# Side-chain chemistry of a nanobody against a clostridial cation transporter

A surface that mixes charged and hydrophobic side chains poses a double problem. A binder must cover the nonpolar groups while offering new partners to any charges it removes from water. The target here, a cation transporter from Clostridia (possibly a single domain of it), presented such a surface, with glutamate-bearing helical turns beside a strand.

Target sequence: MLKKIVISKLMKIKVAHSIPGRIRFKVSSLKDIPEEYMIYEKYLHQALKKLNGIESIDVNRVTGSILITYDIKKVYEEKILNWIEVIKEIGLRNLDLIEKYGESNTEYVVDTIEQQLDEAIKKLA

Starting nanobody sequence: QLQLVESGGGLVQAGGSMRLSCAASRNDGILSMGWHRQAPGKQRELVAKIVGSIEIYADSVKGRFTISRDNTKNTVYLQMNSLKVEDTAVYYCAAYLYSSPSYYWGQGTQVTVSS

Structure prediction before any mutation:
Amino acid sequence: MLKKIVISKLMKIKVAHSIPGRIRFKVSSLKDIPEEYMIYEKYLHQALKKLNGIESIDVNRVTGSILITYDIKKVYEEKILNWIEVIKEIGLRNLDLIEKYGESNTEYVVDTIEQQLDEAIKKLA
Amino acid sequence: QLQLVESGGGLVQAGGSMRLSCAASRNDGILSMGWHRQAPGKQRELVAKIVGSIEIYADSVKGRFTISRDNTKNTVYLQMNSLKVEDTAVYYCAAYLYSSPSYYWGQGTQVTVSS
């Protein structure tokens, strides 16, 4: 779908800095997320932490930055990057659901996406 | 076994451009592909890598080099623009398999940038 392709390009994720145990991402579209969707930040934390070894997530919407710290004994950079891509793909796959019910029935959207994330993380294990 | 075949190296004048290619012998189980380089007397260093659509570049090449891939051919490309003498090195294709915590390496291709 053309809409998904355009949105995917606008949601381009760039690695600004990466050292063992710490990755900082730039997601410039993060600054443009409407107020009614701010509740989803906690669900992003929940989604990221499904990957064993993620320790902390700090989201800065003003700068469009996400800082992730992780236990280098449990997970490595390539798995984290792959998991982020999986989360992004699942979000894009459910874009119509999010647009239609994202503020009117947040629980329904979250439950639907969480089920897909749970299935996806099992394939990564 | 996974095999990585590099091509595209050679001699180029400073300010010029060059494109490296690396083809993988199989397509499943590859988590990332990328390029490292080693100049004489120096340690091998990351140049660029790609995981899904996420591109990672060394600071020394940001804005000058672009990594891309063609999933239908299991091939990764490194477009090198505005080449400097300091870019002279052996460039190694590298792949990281989902099942292995270590890189598979190609044989390397020499890139020489003359002033």
């Amino acid at each position: 779908m053309l809409k998904k392709i355009v949105i995917s390009k606008l949601m381009k994720i760039k690695v600004a800095h990466s050292i063992p145990g710490r990755i900082r991402f730039k997601v410039s579209s993060l600054k443009d997320i409407p107020e009614e969707y701010m509740i989803y930040e906690k669900y992003l934390h929940q989604a990221l932490k499904k990957l064993n070894g993620i320790e902390s997530i700090d989201v800065n919407r003003v700068t469009g930055s996400i800082l992730i710290t992780y236990d280098i004994k449990k997970v490595y950079e390539e798995k984290i990057l792959n998991w982020i891509e999986v989360i992004k793909e699942i979000g894009l796959r459910n874009l119509d659901l999010i647009e239609k019910y994202g503020e009117s029935n947040t629980e329904y959207v979250v439950d639907t996406i969480e089920q897909q994330l749970d299935e996806a993380i099992k394939k990564l294990a | 076994q996974l095999q990585l075949v590099e091509s595209g190296g050679g001699l180029v004048q400073a300010g010029g451009s060059m494109r490296l290619s690396c083809a993988a012998s199989r397509n499943d189980g590859i988590l990332s592909m990328g390029w490292h380089r080693q100049a004489p007397g120096k340690q091998r260093e990351l140049v660029a890598k790609i995981v899904g659509s996420i591109e990672i570049y060394a600071d020394s090449v940001k804005g000058r080099f672009t990594i891309s891939r063609d999933n239908t051919k299991n091939t990764v490309y490194l477009q090198m623009n505005s080449l400097k003498v300091e870019d002279t090195a052996v460039y190694y294709c590298a792949a990281y398999l989902y099942s292995s915590p270590s890189y598979y390496w190609g044989q390397g291709t020499q890139v020489t940038v003359s002033s």

All complexes were modeled, and every binding outcome was a prediction drawn from those models. Numbering ran sequentially along each chain, without an antibody scheme.

In the starting binder, Leu31 of the first binding loop, CDR1, lay against target Tyr76, Glu78, Lys79 and Asn82. CDR2 supplied salt bridges, hydrogen bonds and nonpolar packing, while CDR3 met target Tyr76, Glu78 and Leu124. Each mutant was built from the best design so far and compared with it. All mutations were in the binder.

## p.Tyr96Phe + p.Pro101Ser

Predicted affinity rose with these CDR3 mutations. Binder Phe96 packed against target Tyr76 and Glu78 just as tyrosine had, suggesting that the hydroxyl was dispensable. Binder Pro101 had made no lasting contact, whereas Ser101 reached target Tyr76, perhaps because removing proline freed the backbone. Either change could have been responsible, and both were carried forward.

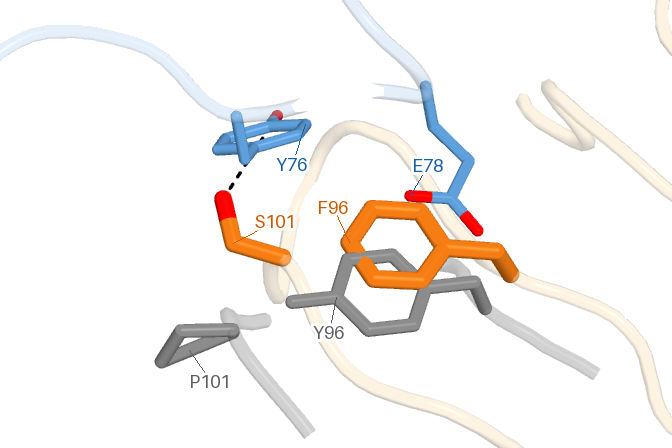
Close-up of p.Tyr96Phe + p.Pro101Ser, with old side chains in gray, new ones in orange, and target Tyr76 and Glu78 in blue. These views use one predicted model apiece and draw its polar contacts as dashes; a bond that most other predictions lack is treated as absent in the text.

## p.Ile56Thr + p.Tyr98Ser

The calculation favored this mutant. In CDR2, Thr56 kept isoleucine's contact with target Val15 but gave up Leu81, and binder Glu55 gained a backbone-to-backbone hydrogen bond with that valine. Threonine suits extended backbones and may have encouraged pairing with the target strand. In CDR3, Tyr98 had only grazed target Tyr76, Lys123 and Leu124, while Ser98 settled against Ala125. Both mutations were kept.

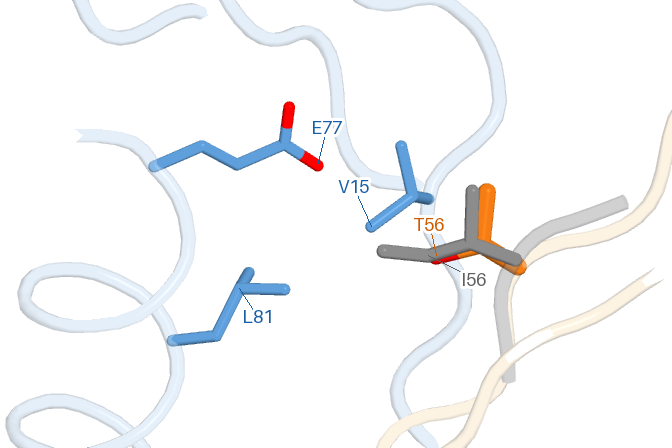
The p.Ile56Thr site beside target Val15, Glu77 and Leu81.

## p.Ser53Gly + p.Ser98Ala

This pair was predicted to be very harmful. Ser53 in CDR2 had hydrogen-bonded to target Glu85 and Lys88, and binder Ser98 had rested on target Ala125. Each mutation removed a hydroxyl, and glycine would also loosen the loop. No reliable binding geometry emerged, so these explanations remained inferences.

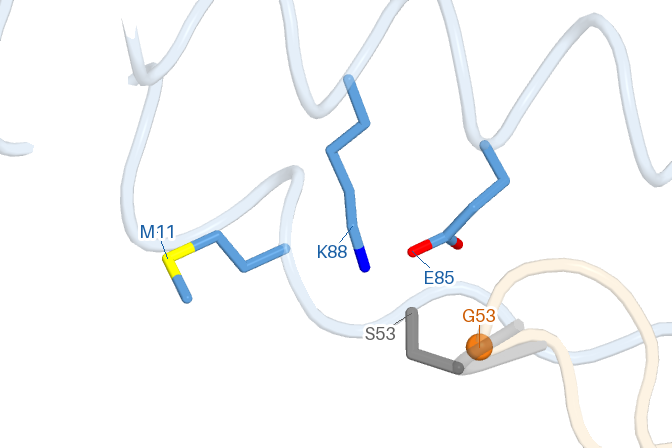
The p.Ser53Gly mutation, overlaid on the earlier pose, with target Met11, Glu85 and Lys88.

## p.Phe96His + p.Ser101Ile

Predicted affinity fell sharply, and the binder could not be placed with confidence. Binder Phe96 had covered target Tyr76 and Glu78, while binder Ser101 by now only brushed that tyrosine. Histidine's smaller, more polar ring may have packed less well, or branched isoleucine may have disturbed CDR3.

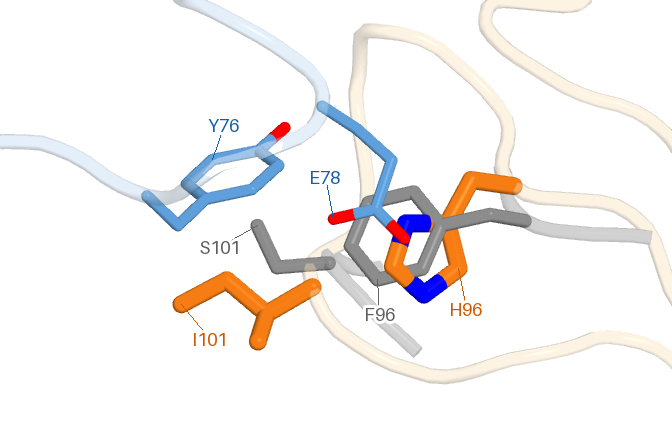
Target Tyr76 and Glu78 beside p.Phe96His + p.Ser101Ile.

## p.Ser53Thr + p.Ser101Arg

Together these mutations were predicted to be helpful. Binder Thr53 preserved serine's hydrogen bonds to target Glu85 and Lys88 and added packing on Glu85, plausibly through its extra methyl group. Binder Arg101 lay against target Tyr76, which serine had scarcely reached; arginine's long chain and flat end suit aromatic neighbors. Elsewhere, binder Ser32 gained a hydrogen bond to target Glu78, and binder Ile54 stopped packing on target Glu85. This mutant became the best design so far.

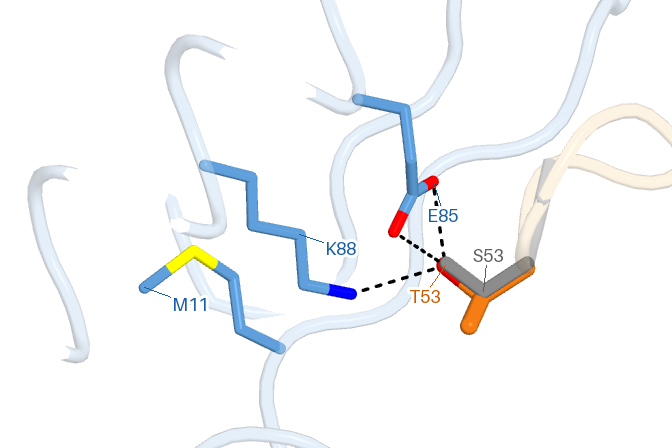
The p.Ser53Thr site with target Met11, Glu85 and Lys88.

## p.Phe96Leu + p.Arg101Gly

The calculation strongly disfavored this combination. Binder Leu96 still met target Glu78 but no longer Tyr76, and binder Gly101 had no side chain to replace arginine on that ring. The hydrogen bond from binder Ser32 to target Glu78 also disappeared. Uncovering the tyrosine was a likely cost.

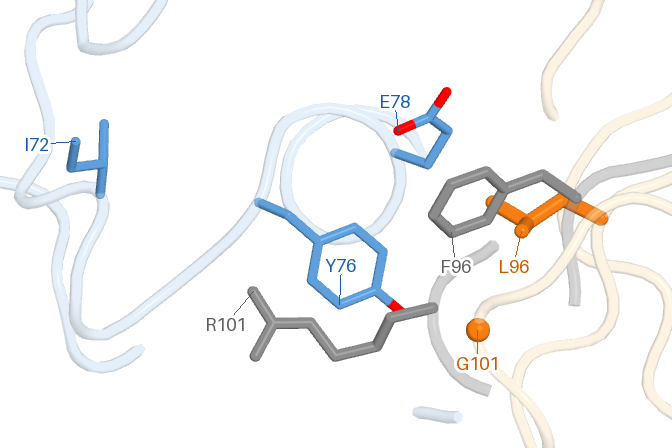
View of p.Phe96Leu + p.Arg101Gly with target Ile72, Tyr76 and Glu78.

## p.Gly52His + p.Arg101Met

A large fall in predicted affinity followed, with no dependable model of the complex. Gly52 in CDR2 had made only glancing contact with target Glu85, but might have allowed a backbone shape difficult for histidine. Methionine retained much of binder Arg101's length but lacked its flat, charged end, possibly a poorer match for target Tyr76.

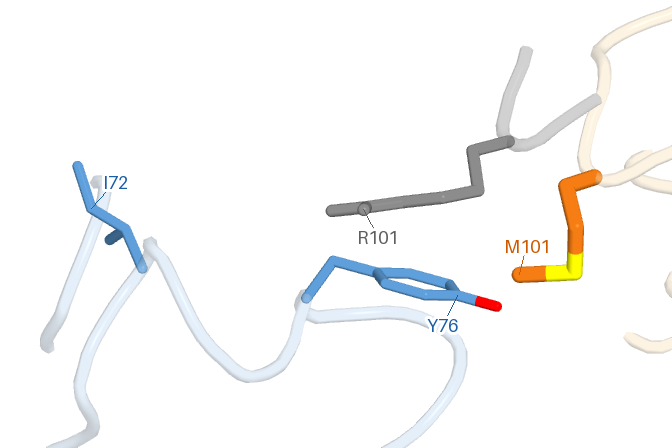
The p.Arg101Met mutation, superimposed on the earlier pose, near target Ile72 and Tyr76.

## p.Thr53Arg + p.Glu55Trp

This mutant was heavily disfavored by the calculation, and its placement was uncertain. Replacing binder Thr53 removed a short hydrogen-bonding partner for target Glu85 and Lys88 and may have brought positive charge too near the lysine. Binder Glu55 had bonded to target Val15 through its backbone, so that contact did not reveal what tryptophan contributed.

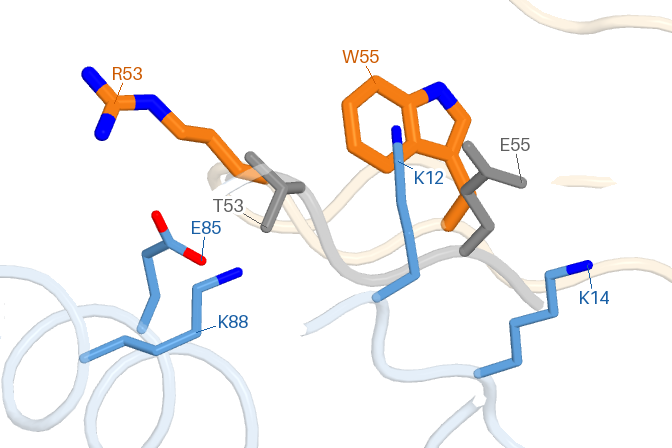
The p.Thr53Arg + p.Glu55Trp sites with target Lys12, Lys14, Glu85 and Lys88.

## p.Lys49Arg + p.Thr53Tyr

Predicted affinity dropped steeply. In CDR2, Arg49 maintained lysine's salt bridges to target Glu77 and Glu78. Binder Tyr53 kept the backbone hydrogen bond to target Glu85 but lost threonine's packing there and its side-chain bonds to Glu85 and Lys88. Binder Ile54 regained contact with target Glu85. Tyrosine probably held its hydroxyl too far out, although a cost from arginine could not be excluded.

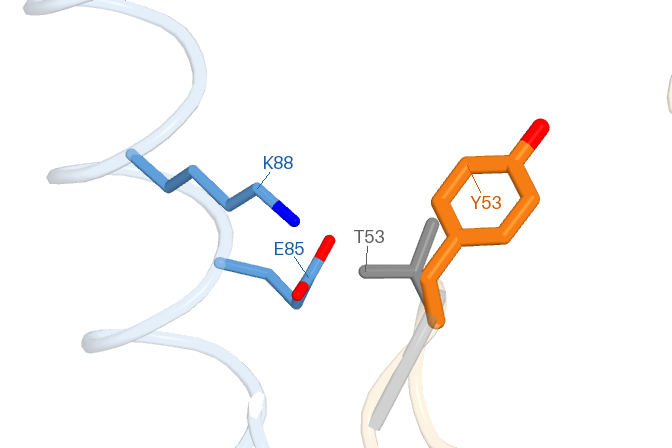
Target Glu85 and Lys88 around p.Thr53Tyr.

## p.Ile54Leu + p.Ser98Leu

These leucines were predicted to be very harmful. In CDR2, Leu54 retained isoleucine's hydrophobic partners, target Ile13, Leu81 and Ile84, and added Glu85. Binder Leu98 skimmed target Tyr76 as serine had, but lost the faint contact with Ala125. CDR1 lost its Leu31 packing on target Tyr76 and its Ser32 hydrogen bond to target Glu78, suggesting a disturbance beyond the mutated sites.

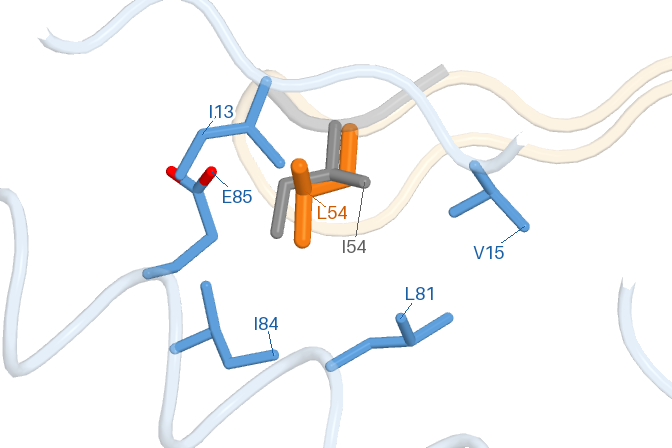
The p.Ile54Leu site among target Ile13, Val15, Leu81, Ile84 and Glu85.

## p.Val51Ile + p.Arg101Val

The calculation strongly disfavored this mutant and gave it no trustworthy orientation. Val51 in CDR2 had sat against target Leu81 and Asn82, where an extra carbon may have caused crowding. Valine at binder position 101 also offered less reach toward target Tyr76 than arginine. The effects could not be separated.

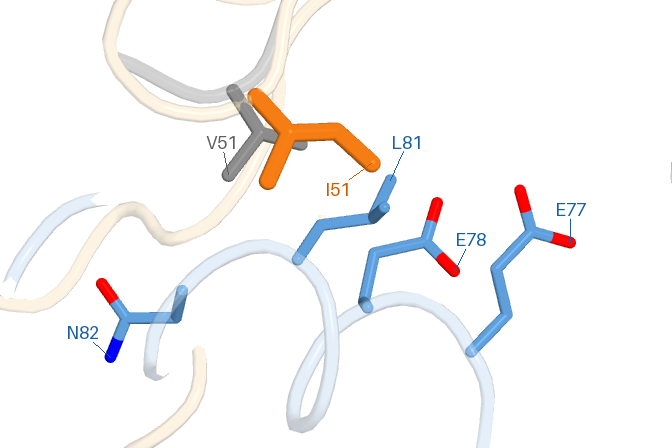
The p.Val51Ile mutation, placed on the earlier pose, with target Glu77, Glu78, Leu81 and Asn82.

## p.Ile54Val + p.Phe96Asn

Here predicted affinity fell greatly. Binder Val54 only brushed target Ile13, Val15, Leu81 and Glu85, in place of isoleucine's close packing, and binder Asn96 kept target Glu78 but lost Tyr76. The hydrogen bonds from binder Ser32 and Glu55 vanished. New ones linked binder Ser100 to target Tyr76 and binder Arg101 to the backbone of target Ile72, and binder Leu31 reached target Lys79. These gains apparently could not offset the losses.

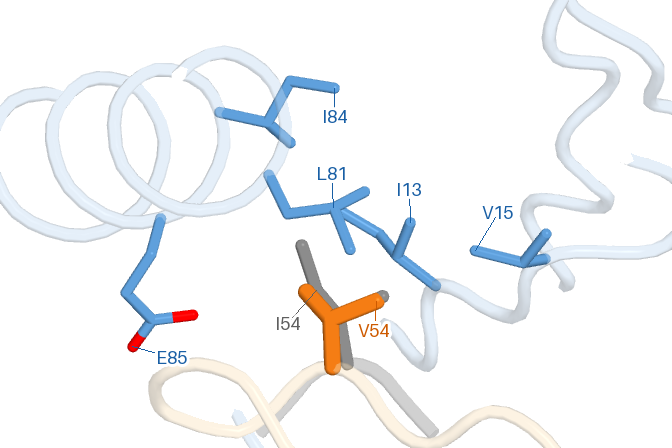
View of p.Ile54Val with target Ile13, Val15, Leu81, Ile84 and Glu85.

## p.Lys49Tyr + p.Arg101Tyr

Introducing these tyrosines was predicted to be highly harmful, and the bound arrangement remained unresolved. Binder Lys49 had paired with target Glu77 and Glu78, and a neutral ring could not reproduce those salt bridges. Whether tyrosine could replace binder Arg101 against target Tyr76 was left open.

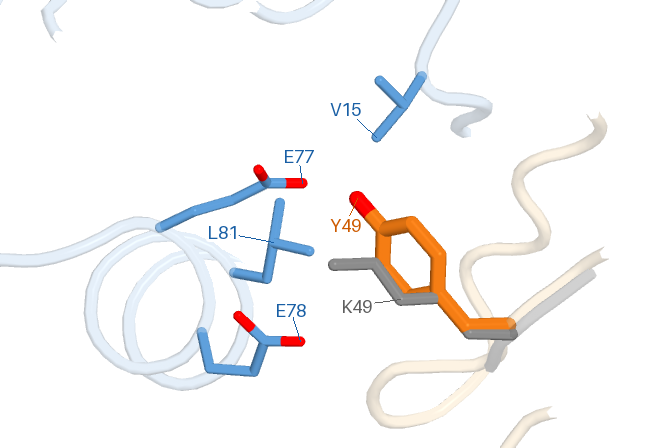
The p.Lys49Tyr mutation, overlaid on the earlier pose, beside target Val15, Glu77, Glu78 and Leu81.

## p.Thr53Ser + p.Ile54Leu

Predicted affinity fell far below that of the best design so far. Binder Ser53 preserved the hydrogen bonds to target Glu85 and Lys88 but lost threonine's packing on the glutamate. Binder Leu54 still met target Ile13, Leu81 and Ile84. The contacts hardly explained so large a fall. Leucine's different branching may have mattered, since both mutants carrying p.Ile54Leu fared badly, but it was never tested alone.

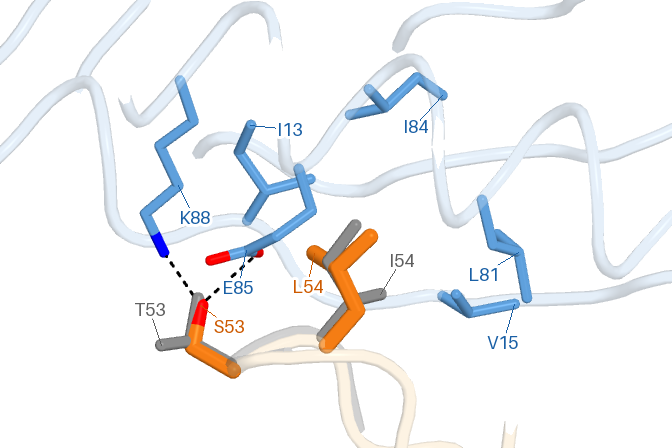
The p.Thr53Ser + p.Ile54Leu sites with target Ile13, Leu81, Ile84, Glu85 and Lys88.

## p.Lys49Gly + p.Ser98Trp

This pair was strongly disfavored by the calculation, which found no convincing complex. Glycine removed the binder charge that had faced target Glu77 and Glu78, a plausible cause. Tryptophan also added considerable bulk where binder Ser98 had lightly touched target Tyr76 and Ala125.

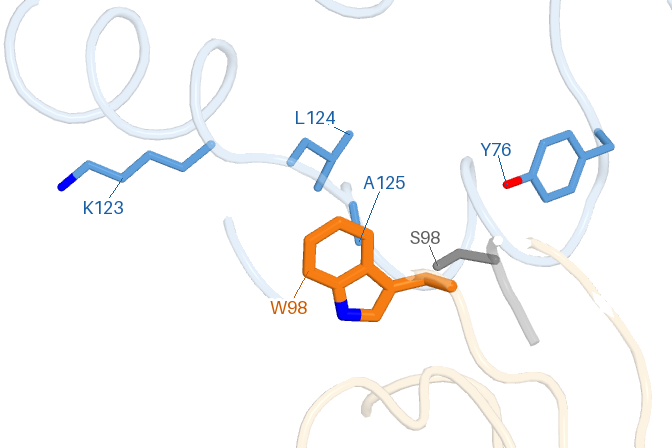
The p.Ser98Trp mutation, superimposed on the earlier pose, with target Tyr76, Lys123, Leu124 and Ala125.

## p.Phe96Val + p.Ser98Val

With these valines, predicted affinity declined sharply. Binder Val96 retained target Glu78 but lost Tyr76, which binder Val98 merely grazed, and binder Ser32 lost its hydrogen bond to target Glu78. The same losses had accompanied leucine and asparagine at position 96, suggesting that phenylalanine both covered the tyrosine and supported the nearby polar contact.

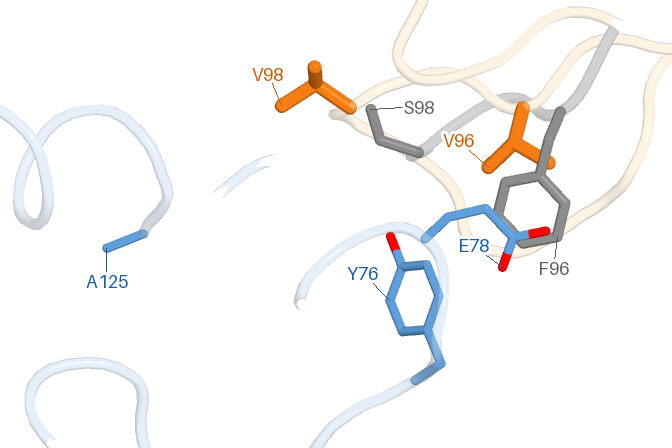
Target Tyr76, Glu78 and Ala125 beside p.Phe96Val + p.Ser98Val.

## p.Lys49Asn + p.Ile54Arg

These mutations were predicted to do severe harm, and no binding mode could be assigned reliably. Asparagine lacked binder Lys49's charge for target Glu77 and Glu78, while arginine introduced a charge where binder Ile54 had met nonpolar target Ile13, Leu81 and Ile84. Net charge was unchanged, so its location probably mattered more than its total.

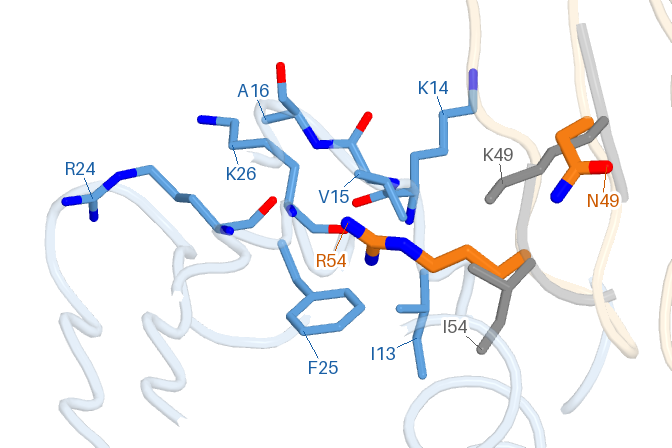
The p.Lys49Asn + p.Ile54Arg mutant, laid onto the earlier pose, with target Ile13 to Ala16 and Arg24 to Lys26.

## p.Gly52Arg + p.Tyr103Lys

The calculation disfavored this mutant by a wide margin. Where glycine had scarcely met target Glu85, binder Arg52 packed against it, hydrogen-bonded to target Asn82 and formed a salt bridge with target Glu89. Binder Ile54 also gained packing on target Glu85. In CDR3, Lys103 lost tyrosine's slight contact with target Glu78. The contacts did not explain the outcome; loop strain or loss of a structural role for the tyrosine remained possible.

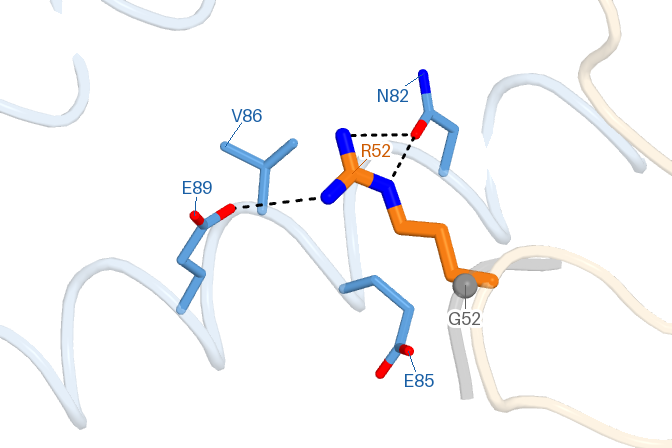
The p.Gly52Arg site with target Asn82, Glu85, Val86 and Glu89.

## p.Thr53Ser + p.Thr56Ile

This pair was predicted to be harmless, leaving computed affinity about level, but the binder shifted on the target. Its residue 53 moved from target Glu85 and Lys88 to Lys123, and its residue 56 from target Val15 to Glu85 and Glu89. Binder Leu31 exchanged target Tyr76 for Lys79 and Leu124. Binder Lys49 traded its salt bridge with target Glu77 for a hydrogen bond to Asn82, and binder Ser32 lost its bond to target Glu78. The new contacts apparently compensated, so the result said little about these side chains in the earlier pose. Neither mutation was kept.

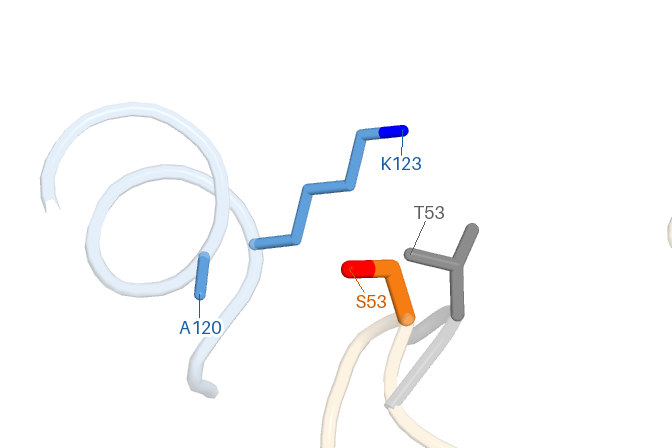
The p.Thr53Ser site near target Ala120 and Lys123, with the previous binder laid onto the new pose.

## The resulting design and the target's preferences

Best overall sequence: QLQLVESGGGLVQAGGSMRLSCAASRNDGILSMGWHRQAPGKQRELVAKIVGTIETYADSVKGRFTISRDNTKNTVYLQMNSLKVEDTAVYYCAAFLSSSRSYYWGQGTQVTVSS

This design carried p.Ser53Thr + p.Ile56Thr + p.Tyr96Phe + p.Tyr98Ser + p.Pro101Arg. Its predicted affinity was far above that of the start, and its interface was modeled with confidence.

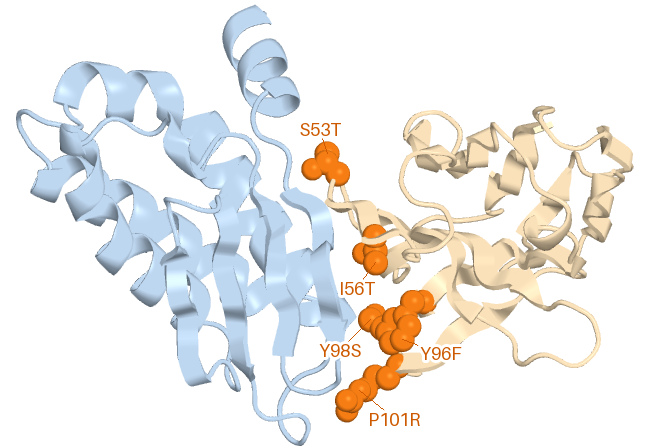
The whole final complex, with the target in pale blue, the binder in pale orange and side chains differing from the start as orange spheres.

Because mutations came in pairs, preferences at single positions remained inferences. In CDR2, the predictions favored positively charged Lys49 opposite target Glu77 and Glu78, compact Val51 against target Leu81 and Asn82, and hydrophobic Ile54 on target Ile13, Leu81 and Ile84. They favored a short hydroxyl-bearing residue at binder position 53 for target Glu85 and Lys88, with binder Thr56 and the Glu55 backbone meeting target Val15.

Around target Tyr76 and Glu78, the favored binder offered aromatic Phe96 and long Arg101, supported by nonpolar Leu31 and hydrogen-bonding Ser32. The predictions argued against combinations that neutralized binder position 49, replaced Gly52, put glycine or a bulky residue at 53, reshaped Ile54, or put a smaller side chain in place of Phe96, even when new contacts appeared elsewhere.